# Substitutions in a nanobody directed at a staphylococcal pathogenicity island protein

The target was a pathogenicity island protein from Staphylococcus.

Target sequence: MNQQKLEILTLISYQLRKSVNDQYESYEHTVTENGKETTYQVNREQHLEEVMKWATQQLKNNFEIGE

Starting nanobody, numbered sequentially along the chain: QVQLVESGGGLVQPGGSLRLSCVASGFNRLLRGFFYAGWFRQAPGKEREGLSRIISYGGDTTSYSDSVKGRFTISRDNAKNTVYLQMNSLKPEDTAVYYCARTNDVFASLGNMDYWGQGTQVTVSS

Backbone model:
């Protein structure tokens, strides 16, 4: 496994572990559209769903996992 | 332990330039290339102001506040684990303590950085 792929897996692992450990009632999320950043609050279920979506997308983008 | 150390501050005349450096240590080396970093400043009696951010995931994305756009440039050097702020055309109103901040958290907002430096003073005066 090359260095770049190992770094991506390490980032995914970091974010997954942080999401398990950070047990808050709400989380701030930021979205950027047309150069404008908007911050909004999500509950834990919504936060975990976004983390899982993000992690899956990183695997798809960097490891050529077909879907 | 992650530590951020700013340097490059000092006294400069209006119209002058300074380059600030933010050296990070204690990061997992496998996360070195994937970070959000930002520069902030705070003048006495004022709220901390976000100036610039660099998002380094597979390529660099930068943004700037209106107050510094066109005058300040954020950049990075991966090999040195360093983020820079090039400040040109400095004005007296740029006088402040400048802080760098960093996170590996992909879901961090601009205000939710995990690690902060101690700050470096920039004074713009005749």
């Amino acid at each position: 496994m090359n260095q770049q792929k190992l770094e991506i897996l390490t980032l995914i692992s970091y974010q997954l572990r942080k999401s398990v450990n950070d047990q808050y009632e709400s989380y701030e999320h930021t979205v950027t559209e047309n150069g404008k950043e908007t911050t909004y609050q999500v509950n834990r279920e919504q936060h975990l769903e976004e983390v899982m979506k993000w992690a899956t997308q990183q695997l798809k983008n960097n490891f050529e996992i077909g879907e | 332990q992650v530590q951020l150390v700013e340097s490059g501050g000092g006294l400069v005349q209006p119209g002058g330039s300074l380059r600030l450096s933010c050296v990070a240590s204690g990061f997992n080396r496998l996360l070195r290339g994937f970070f959000y970093a930002g520069w902030f400043r705070q003048a006495p009696g004022k709220e901390r102001e976000g100036l610039s951010r660099i998002i380094s995931y597979g390529g660099d994305t930068t943004s700037y506040s209106d107050s510094v756009k066109g005058r300040f440039t954020i950049s990075r050097d991966n090999a040195k684990n360093t983020v820079y702020l090039q400040m040109n055309s400095l004005k007296p109103e740029d006088t402040a303590v400048y802080y760098c901040a960093r996170t590996n958290d992909v879901f961090a907002s601009l205000g939710n950085m995990d690690y902060w430096g101690q700050g470096t003073q920039v004074t713009v005066s005749s």

All structures and outcomes described here were predicted computationally, and none was tested by experiment.

## Leu31Val/Asp105Leu

The first step, Leu31Val/Asp105Leu, was far inferior to the starting design by the score. In the binder's CDR1 loop, Leu31 had rested against target Thr10, Leu11 and Tyr14, while Asp105 in CDR3 had hydrogen-bonded to target Gln15 and touched Lys18. The variant could not be placed reliably on the target. A shorter reach at position 31 or the missing carboxylate at 105 may have contributed. The starting sequence remained the working design.

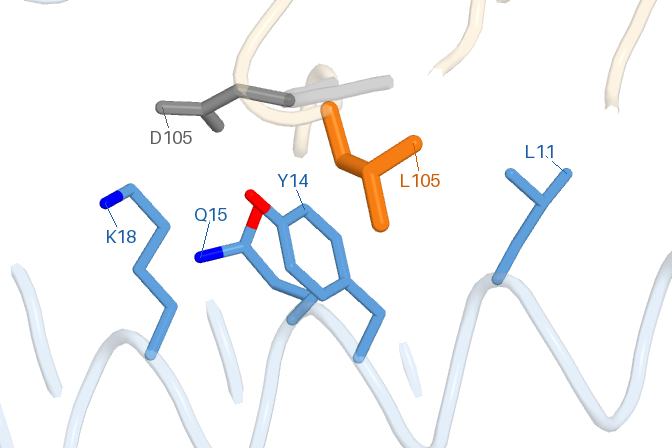
Asp105Leu beside target Leu11, Tyr14, Gln15 and Lys18, with the old side chain in gray, the new one in orange and target residues in blue. Only one of the repeated predictions is pictured each time, with dashes for its possible hydrogen bonds; the text follows the consensus of the predictions, so the two can differ.

## Phe34Ser/Phe107Leu

Phe34Ser/Phe107Leu also scored as far inferior and was discarded. Binder Phe34 had covered target Glu7, Ile8 and Leu11, and Phe107 in CDR3 had lain among target Gln15, His29, His47, Glu50, Val51 and Trp54. No dependable complex emerged, plausibly because the smaller side chains could not fill the space left by the rings.

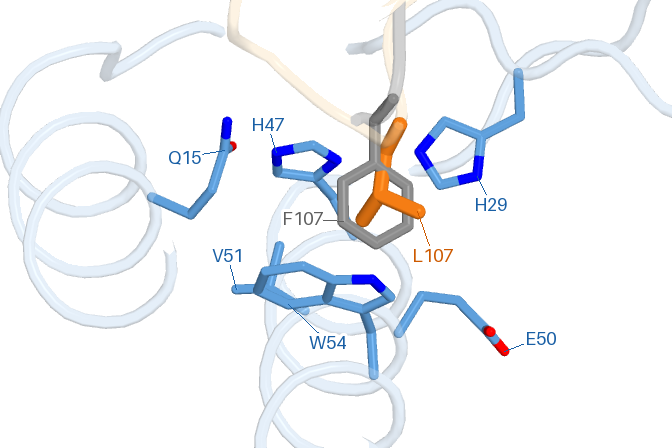
Phe107Leu among target Gln15, His29, His47, Glu50, Val51 and Trp54.

## Gly33Lys/Asp105Phe

By the score, Gly33Lys/Asp105Phe was far superior, and it became the working design. Binder Gly33 in CDR1 had made no stable contact, whereas lysine formed a salt bridge with target Glu7. Phe105 gave up the aspartate's hydrogen bond to target Gln15 but lay against target Lys18, His29 and His47, whose aliphatic chain and imidazole rings can suit an aromatic neighbour.

Nearby, binder Asn104 gained a backbone hydrogen bond to target Gln15, and the main chain of binder Phe107 bonded to that of target Thr30. Binder Val106 shifted its packing from target Leu11 to Gln15, while binder Leu30 and Phe107 lost contact with target Glu7 and Gln15, respectively. The new charge pair and a better-seated CDR3 may both have helped.

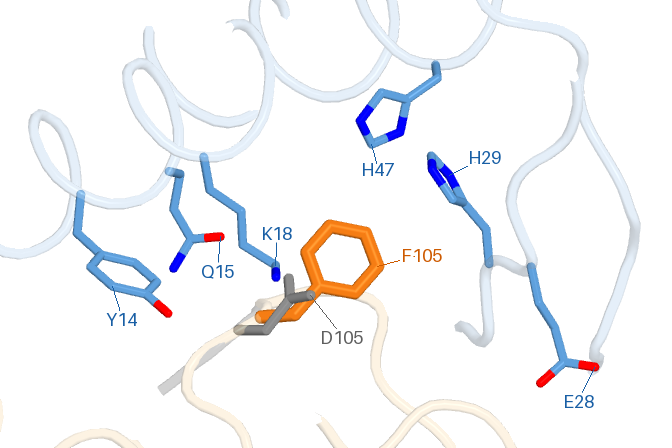
Asp105Phe with target Gln15, Lys18, His29 and His47.

## Asn104Gln/Val106Ile/Ser109Asn/Asp114Leu

Four CDR3 substitutions, Asn104Gln/Val106Ile/Ser109Asn/Asp114Leu, gave a far inferior score and were not kept. Binder Asn104 and Val106 had both made backbone hydrogen bonds to target Gln15, and had touched target Tyr14 and Trp54, respectively. Binder Ser109 had hydrogen-bonded to target Glu28, and Asp114 had formed a salt bridge with target Lys18. The variant's placement was uncertain, but leucine could not supply that charge, and the other, larger side chains may have crowded the loop.

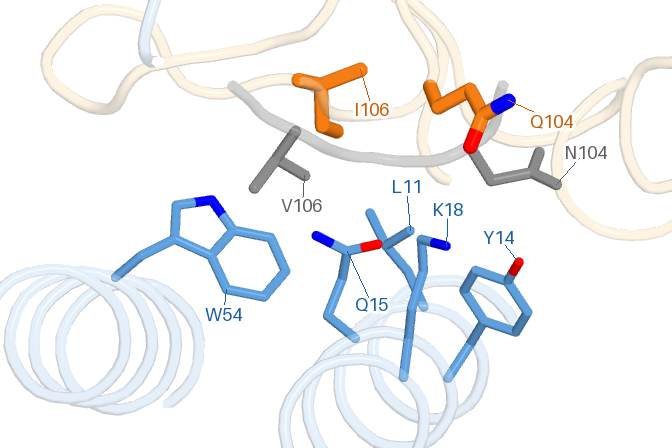
Val106Ile and Asn104Gln near target Leu11, Tyr14, Gln15, Lys18 and Trp54.

## Tyr36Arg/Tyr57Phe/Asn104His/Phe105Asp

Tyr36Arg/Tyr57Phe/Asn104His/Phe105Asp was roughly equivalent by the score, so the working design stood. Binder position 36 made no stable contact before or after, Phe57 in CDR2 sat more fully against target Leu11, and His104 kept the contact with target Tyr14 without the backbone bond to Gln15. Binder Asp105 hydrogen-bonded to target Gln15 and formed a salt bridge with Lys18, but approached the like charge of target Asp22. The backbone bond from binder Phe107 to target Thr30 disappeared. Gains and losses may have cancelled.

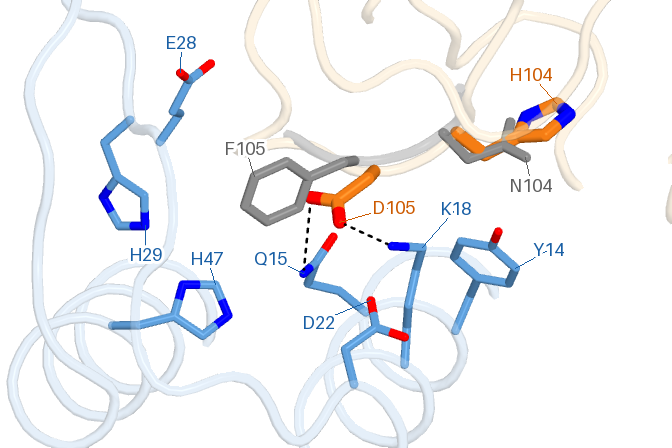
Phe105Asp and Asn104His with target Tyr14, Gln15, Lys18 and Asp22.

## Lys33Gly/Arg53Tyr

With Lys33Gly/Arg53Tyr the score was far inferior, and the pair was dropped. Binder Lys33 had formed a salt bridge with target Glu7, as had Arg53 in CDR2 with target Glu37. No reliable arrangement was found, perhaps because these acidic residues had lost their positive partners together.

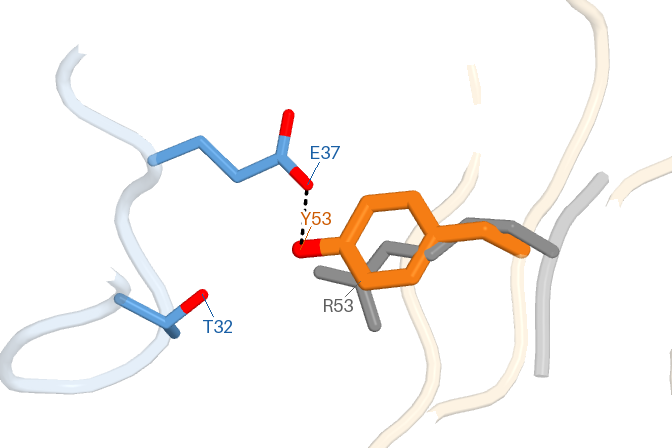
Arg53Tyr beside target Thr32 and Glu37.

## Leu30Ile/Phe107Trp

Leu30Ile/Phe107Trp proved far inferior by the score and was set aside. Binder Leu30 had touched target Leu6 and Thr10, and Phe107 had fitted against target His29, Val31, Glu50, Val51 and Trp54. The new contacts could not be established. The indole may have been too large for this site, or the branching of isoleucine may have disturbed CDR1.

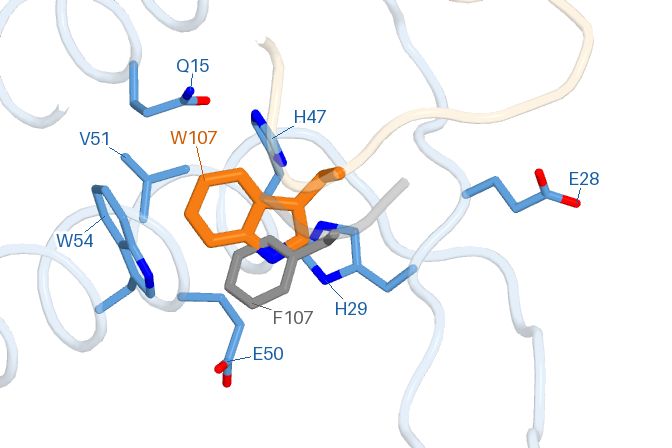
Phe107Trp among target His29, His47, Glu50, Val51 and Trp54.

## Lys33Gly/Phe105Asp/Gly111Ser/Asn112Ser

The score rated Lys33Gly/Phe105Asp/Gly111Ser/Asn112Ser far inferior, leaving the working design unchanged. Binder Gly33 lost the salt bridge to target Glu7, and Asp105 exchanged packing on target His29 and His47 for a hydrogen bond to Gln15 and proximity to Asp22. Binder Ser111 gained a hydrogen bond to target Glu28, while Ser112 lost the bond to that residue's backbone. The new polar contacts apparently did not repay these losses, which extended to the backbone bond with target Thr30.

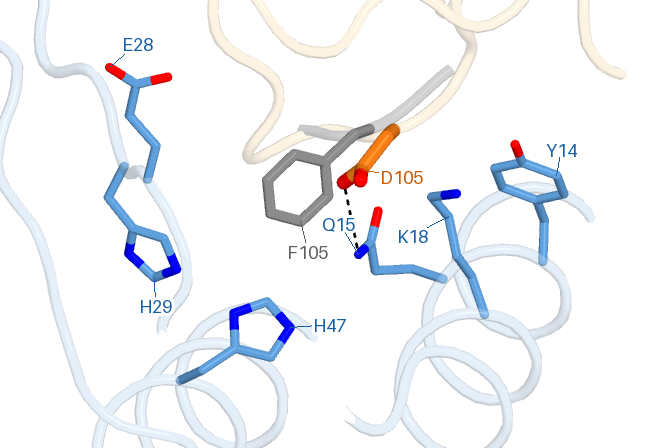
Phe105Asp with target Gln15, Lys18, Glu28, His29 and His47.

## Tyr57Phe/Phe105Asp

Tyr57Phe/Phe105Asp was inferior by the score and was not adopted. Binder Phe57 again settled against target Leu11, which tyrosine had only grazed, while Asp105 lost the target histidines and lay near target Asp22. The same pair had been roughly neutral alongside Tyr36Arg/Asn104His, suggesting that one or both of those substitutions had compensated.

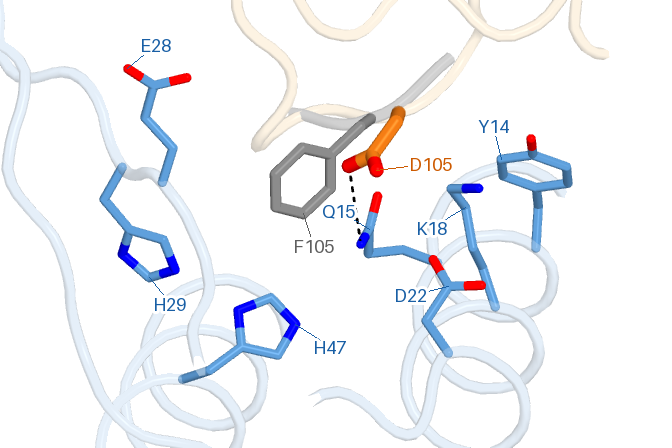
Phe105Asp near target Gln15, Lys18, Asp22, His29 and His47.

## Lys33Phe/Ser56Thr/Asn104Asp/Phe107Leu

The next step, Lys33Phe/Ser56Thr/Asn104Asp/Phe107Leu, yielded a far inferior score and was rejected. It removed the binder's charge opposite target Glu7, placed an acid where Asn104 had met target Tyr14, and shrank the side chain facing target Val51 and Trp54. Binder Ser56 had made no lasting contact. Without a trustworthy complex, the cost could not be apportioned.

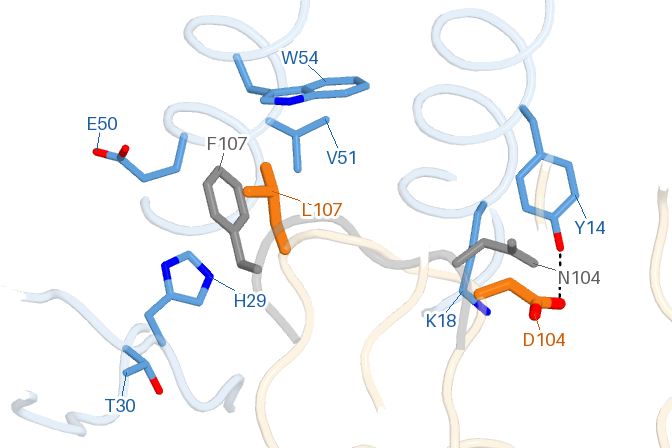
Phe107Leu and Asn104Asp with target Tyr14, His29, Val51 and Trp54.

## Phe105Asp/Leu110Glu

Phe105Asp/Leu110Glu scored as inferior to the working design, which was retained. Neither residue at binder position 110 engaged the target steadily. Binder Asp105 recovered its hydrogen bond to target Gln15 but left His29 and His47, and the bonds from binder Phe107 and Asn112 to the target backbone were lost. Reduced packing and repulsion from target Asp22 offered a likely explanation, although Glu110 could also have contributed.

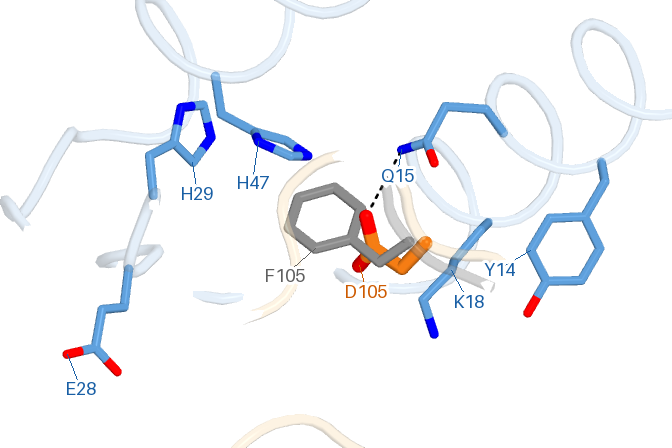
Phe105Asp beside target Tyr14, Gln15, Lys18, His29 and His47.

## Val106His/Ala108His

A variant carrying Val106His/Ala108His was far inferior by the score and went no further. Binder Val106 had nestled against target Gln15 and Trp54, and Ala108 had just reached target Thr30. The variant found no well-defined position, possibly because bulky polar rings fitted poorly on either side of binder Phe107.

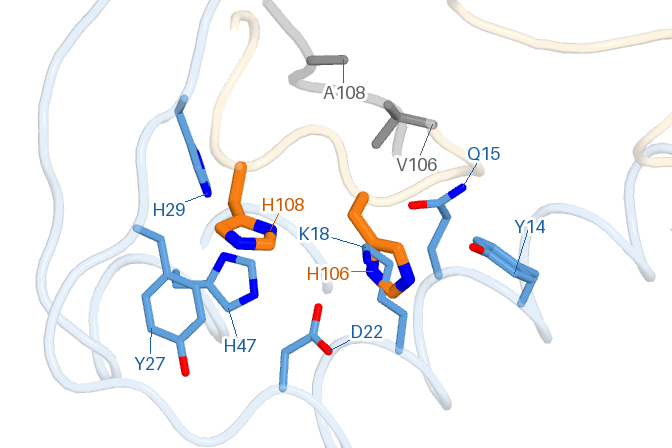
Val106His and Ala108His overlaid on the earlier design's pose, with target Gln15, Lys18, Tyr27, His29 and His47.

## Arg53His/Asn104His

Arg53His/Asn104His was superior by the score and was carried forward. Binder His53 replaced the salt bridge to target Glu37 with a hydrogen bond. Binder His104, like asparagine, touched target Tyr14 and made a backbone hydrogen bond to Gln15. These contacts did not explain the gain. An imidazole might pack better against tyrosine, in keeping with the earlier hint of compensation, but Asn104His was never tested alone.

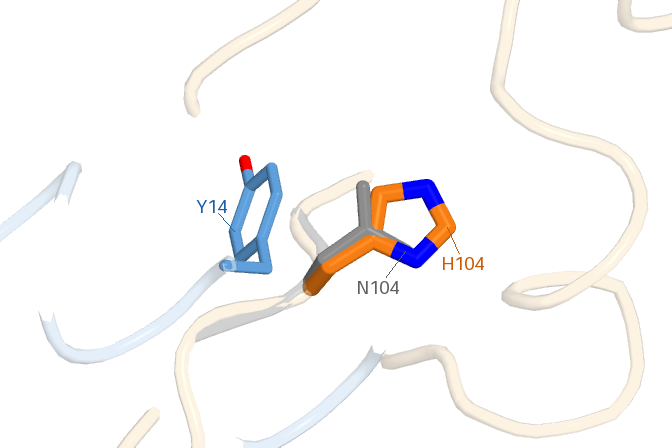
Asn104His beside target Tyr14.

## Lys33Gly/His53Arg/Ile55Glu/His104Asn

Against the new working design, Lys33Gly/His53Arg/Ile55Glu/His104Asn was far inferior in score and was discarded. Besides reverting both binder histidines, it removed the salt bridge to target Glu7 and put a carboxylate where binder Ile55 had brushed target Thr32 and Glu37. Poorer charge complementarity was a plausible cause, though the modelled complex was too uncertain to show it.

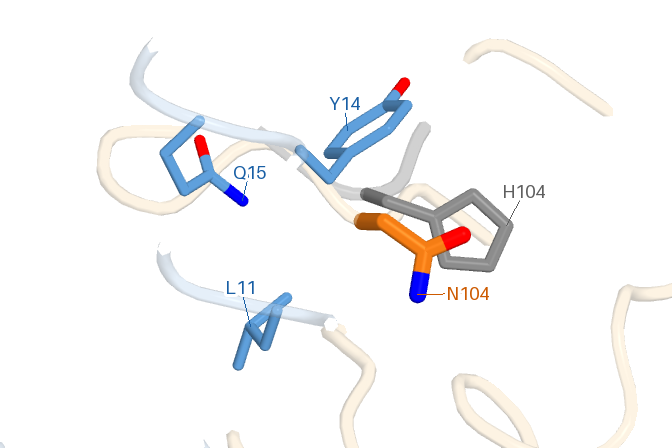
His104Asn with target Leu11, Tyr14 and Gln15.

## Tyr36Met/Phe107Leu

Tyr36Met/Phe107Leu produced a far inferior score and was not retained. Binder Tyr36 had only skimmed target Glu37, whereas Phe107 had lain between the target's strand at His29 and Val31 and its helix at Glu50, Val51 and Trp54. Like the other Leu107 variants, this one could not be positioned reliably, which suggested a need for the phenyl ring without isolating its effect.

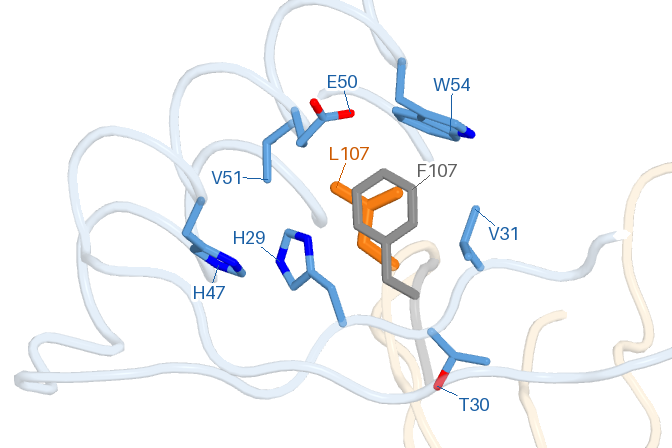
Phe107Leu among target His29, Thr30, Val31, Glu50, Val51 and Trp54.

## Asn28Pro/His104Asn/Phe105Asp/Asn112Ser

By the score, Asn28Pro/His104Asn/Phe105Asp/Asn112Ser was far inferior, and the working design stayed. Binder Asn28 had scarcely met target Thr10. In CDR3, however, His104 had contacted target Tyr14, Phe105 had covered target Lys18, His29 and His47, and Asn112 had bonded to the backbone of target Glu28. No convincing complex resulted, perhaps because these supports were altered at once.

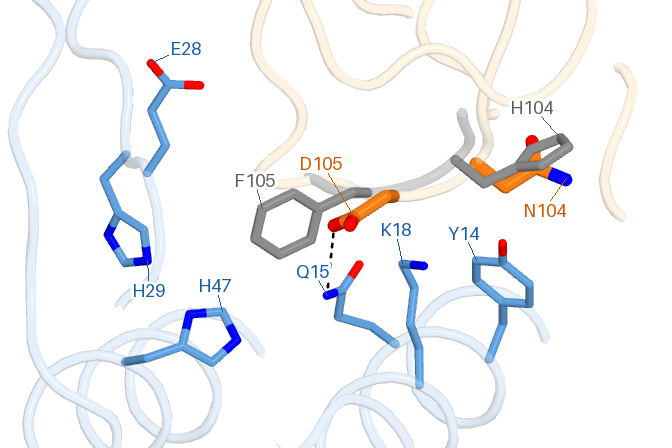
Phe105Asp and His104Asn near target Tyr14, Lys18, His29 and His47.

## His53Val/Ala108Glu

His53Val/Ala108Glu likewise scored as far inferior and was dropped. Valine could not reproduce the side-chain hydrogen bond from binder His53 to target Glu37. Glutamate added bulk and charge where binder Ala108 had lightly touched target Thr30, and may have been repelled by target Glu28. The predicted placement was too doubtful to confirm either reading.

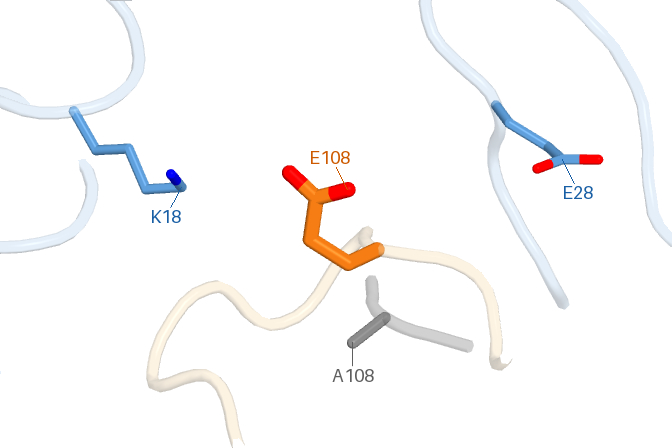
Ala108Glu with target Lys18 and Glu28.

## Arg29Pro/Tyr36Gln/Ser109Gly/Gly111Asn

Arg29Pro/Tyr36Gln/Ser109Gly/Gly111Asn gave a superior score and became the working design. Binder position 29 had no stable contact in either form, and Gln36 lost the marginal contact with target Glu37. Binder Gly109 gave up a hydrogen bond to target Glu28 and most of the packing on Thr30, while Asn111, like glycine, only grazed target Glu28. The contacts did not account for the improvement, which might have come from altered loop conformations.

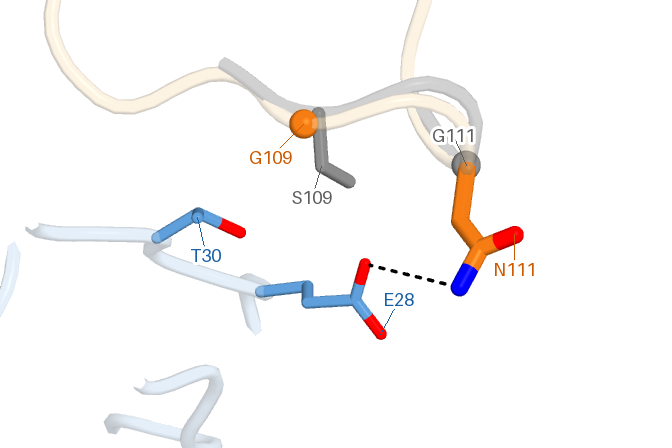
Ser109Gly and Gly111Asn beside target Glu28 and Thr30.

## Lys33Gly/His104Asn/Phe105Asp/Asn111Ser

Lys33Gly/His104Asn/Phe105Asp/Asn111Ser was far inferior by the score and was not kept. Binder Gly33 lost the salt bridge to target Glu7, and Asn104 retained target Tyr14 but lost the backbone bond to Gln15. Binder Asp105 bonded to target Gln15 and Lys18, yet left His29 and His47 and lay near Asp22. Binder Ser111 added a hydrogen bond to target Glu28. Once more, new polar contacts seemed a poor exchange for those removed.

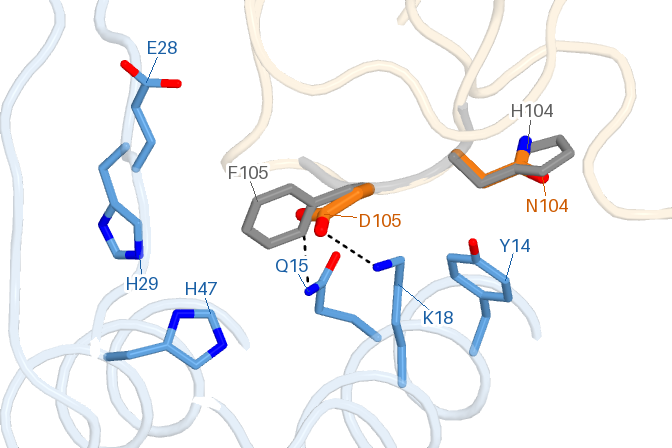
Phe105Asp and His104Asn with target Tyr14, Gln15, Lys18, His29 and His47.

## The resulting design and the target's preferences

The best design carried Arg29Pro/Gly33Lys/Tyr36Gln/Arg53His/Asn104His/Asp105Phe/Ser109Gly/Gly111Asn. It was far superior to the start by the score, and its interface was predicted with confidence.

Final sequence: QVQLVESGGGLVQPGGSLRLSCVASGFNPLLRKFFQAGWFRQAPGKEREGLSHIISYGGDTTSYSDSVKGRFTISRDNAKNTVYLQMNSLKPEDTAVYYCARTHFVFAGLNNMDYWGQGTQVTVSS

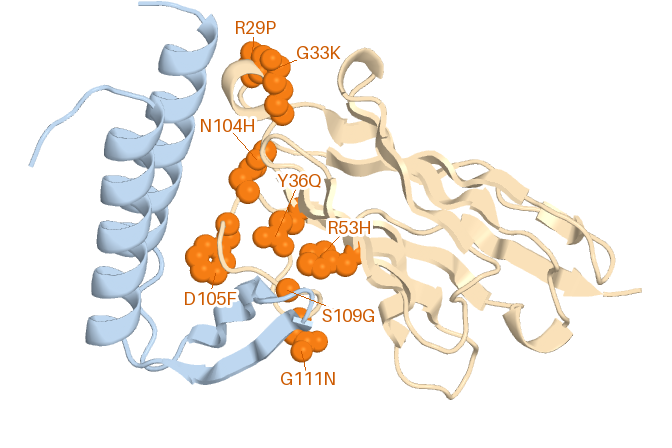
The whole final complex, with the target in pale blue, the binder in pale orange and side chains that differ from the start as orange spheres.

In CDR1, the predictions favored hydrophobic Leu30, Leu31 and Phe34 along the target helix from Leu6 to Tyr14, with a positive Lys33 opposite target Glu7. In CDR3 they favored His104 against target Tyr14, an aromatic Phe105 against target Lys18, His29 and His47, and a compact Val106 against target Gln15 and Trp54. Binder Phe107 filled the site between the target's strand and the helix bearing Val51 and Trp54. Backbone hydrogen bonds to target Gln15 and Thr30 accompanied this packing, while binder Asn112 bonded to the backbone of target Glu28 and binder Asp114 paired with target Lys18.

The predictions disfavored variants that removed binder Lys33, replaced Phe107 with leucine or tryptophan, or enlarged Val106 or Ala108. They generally disfavored aspartate at binder position 105, near target Asp22. Because every step combined substitutions, these preferences remained inferences. Together they pointed to well-fitted aromatic packing and matched charges, more than added side-chain hydrogen bonds, as the route to stronger predicted binding.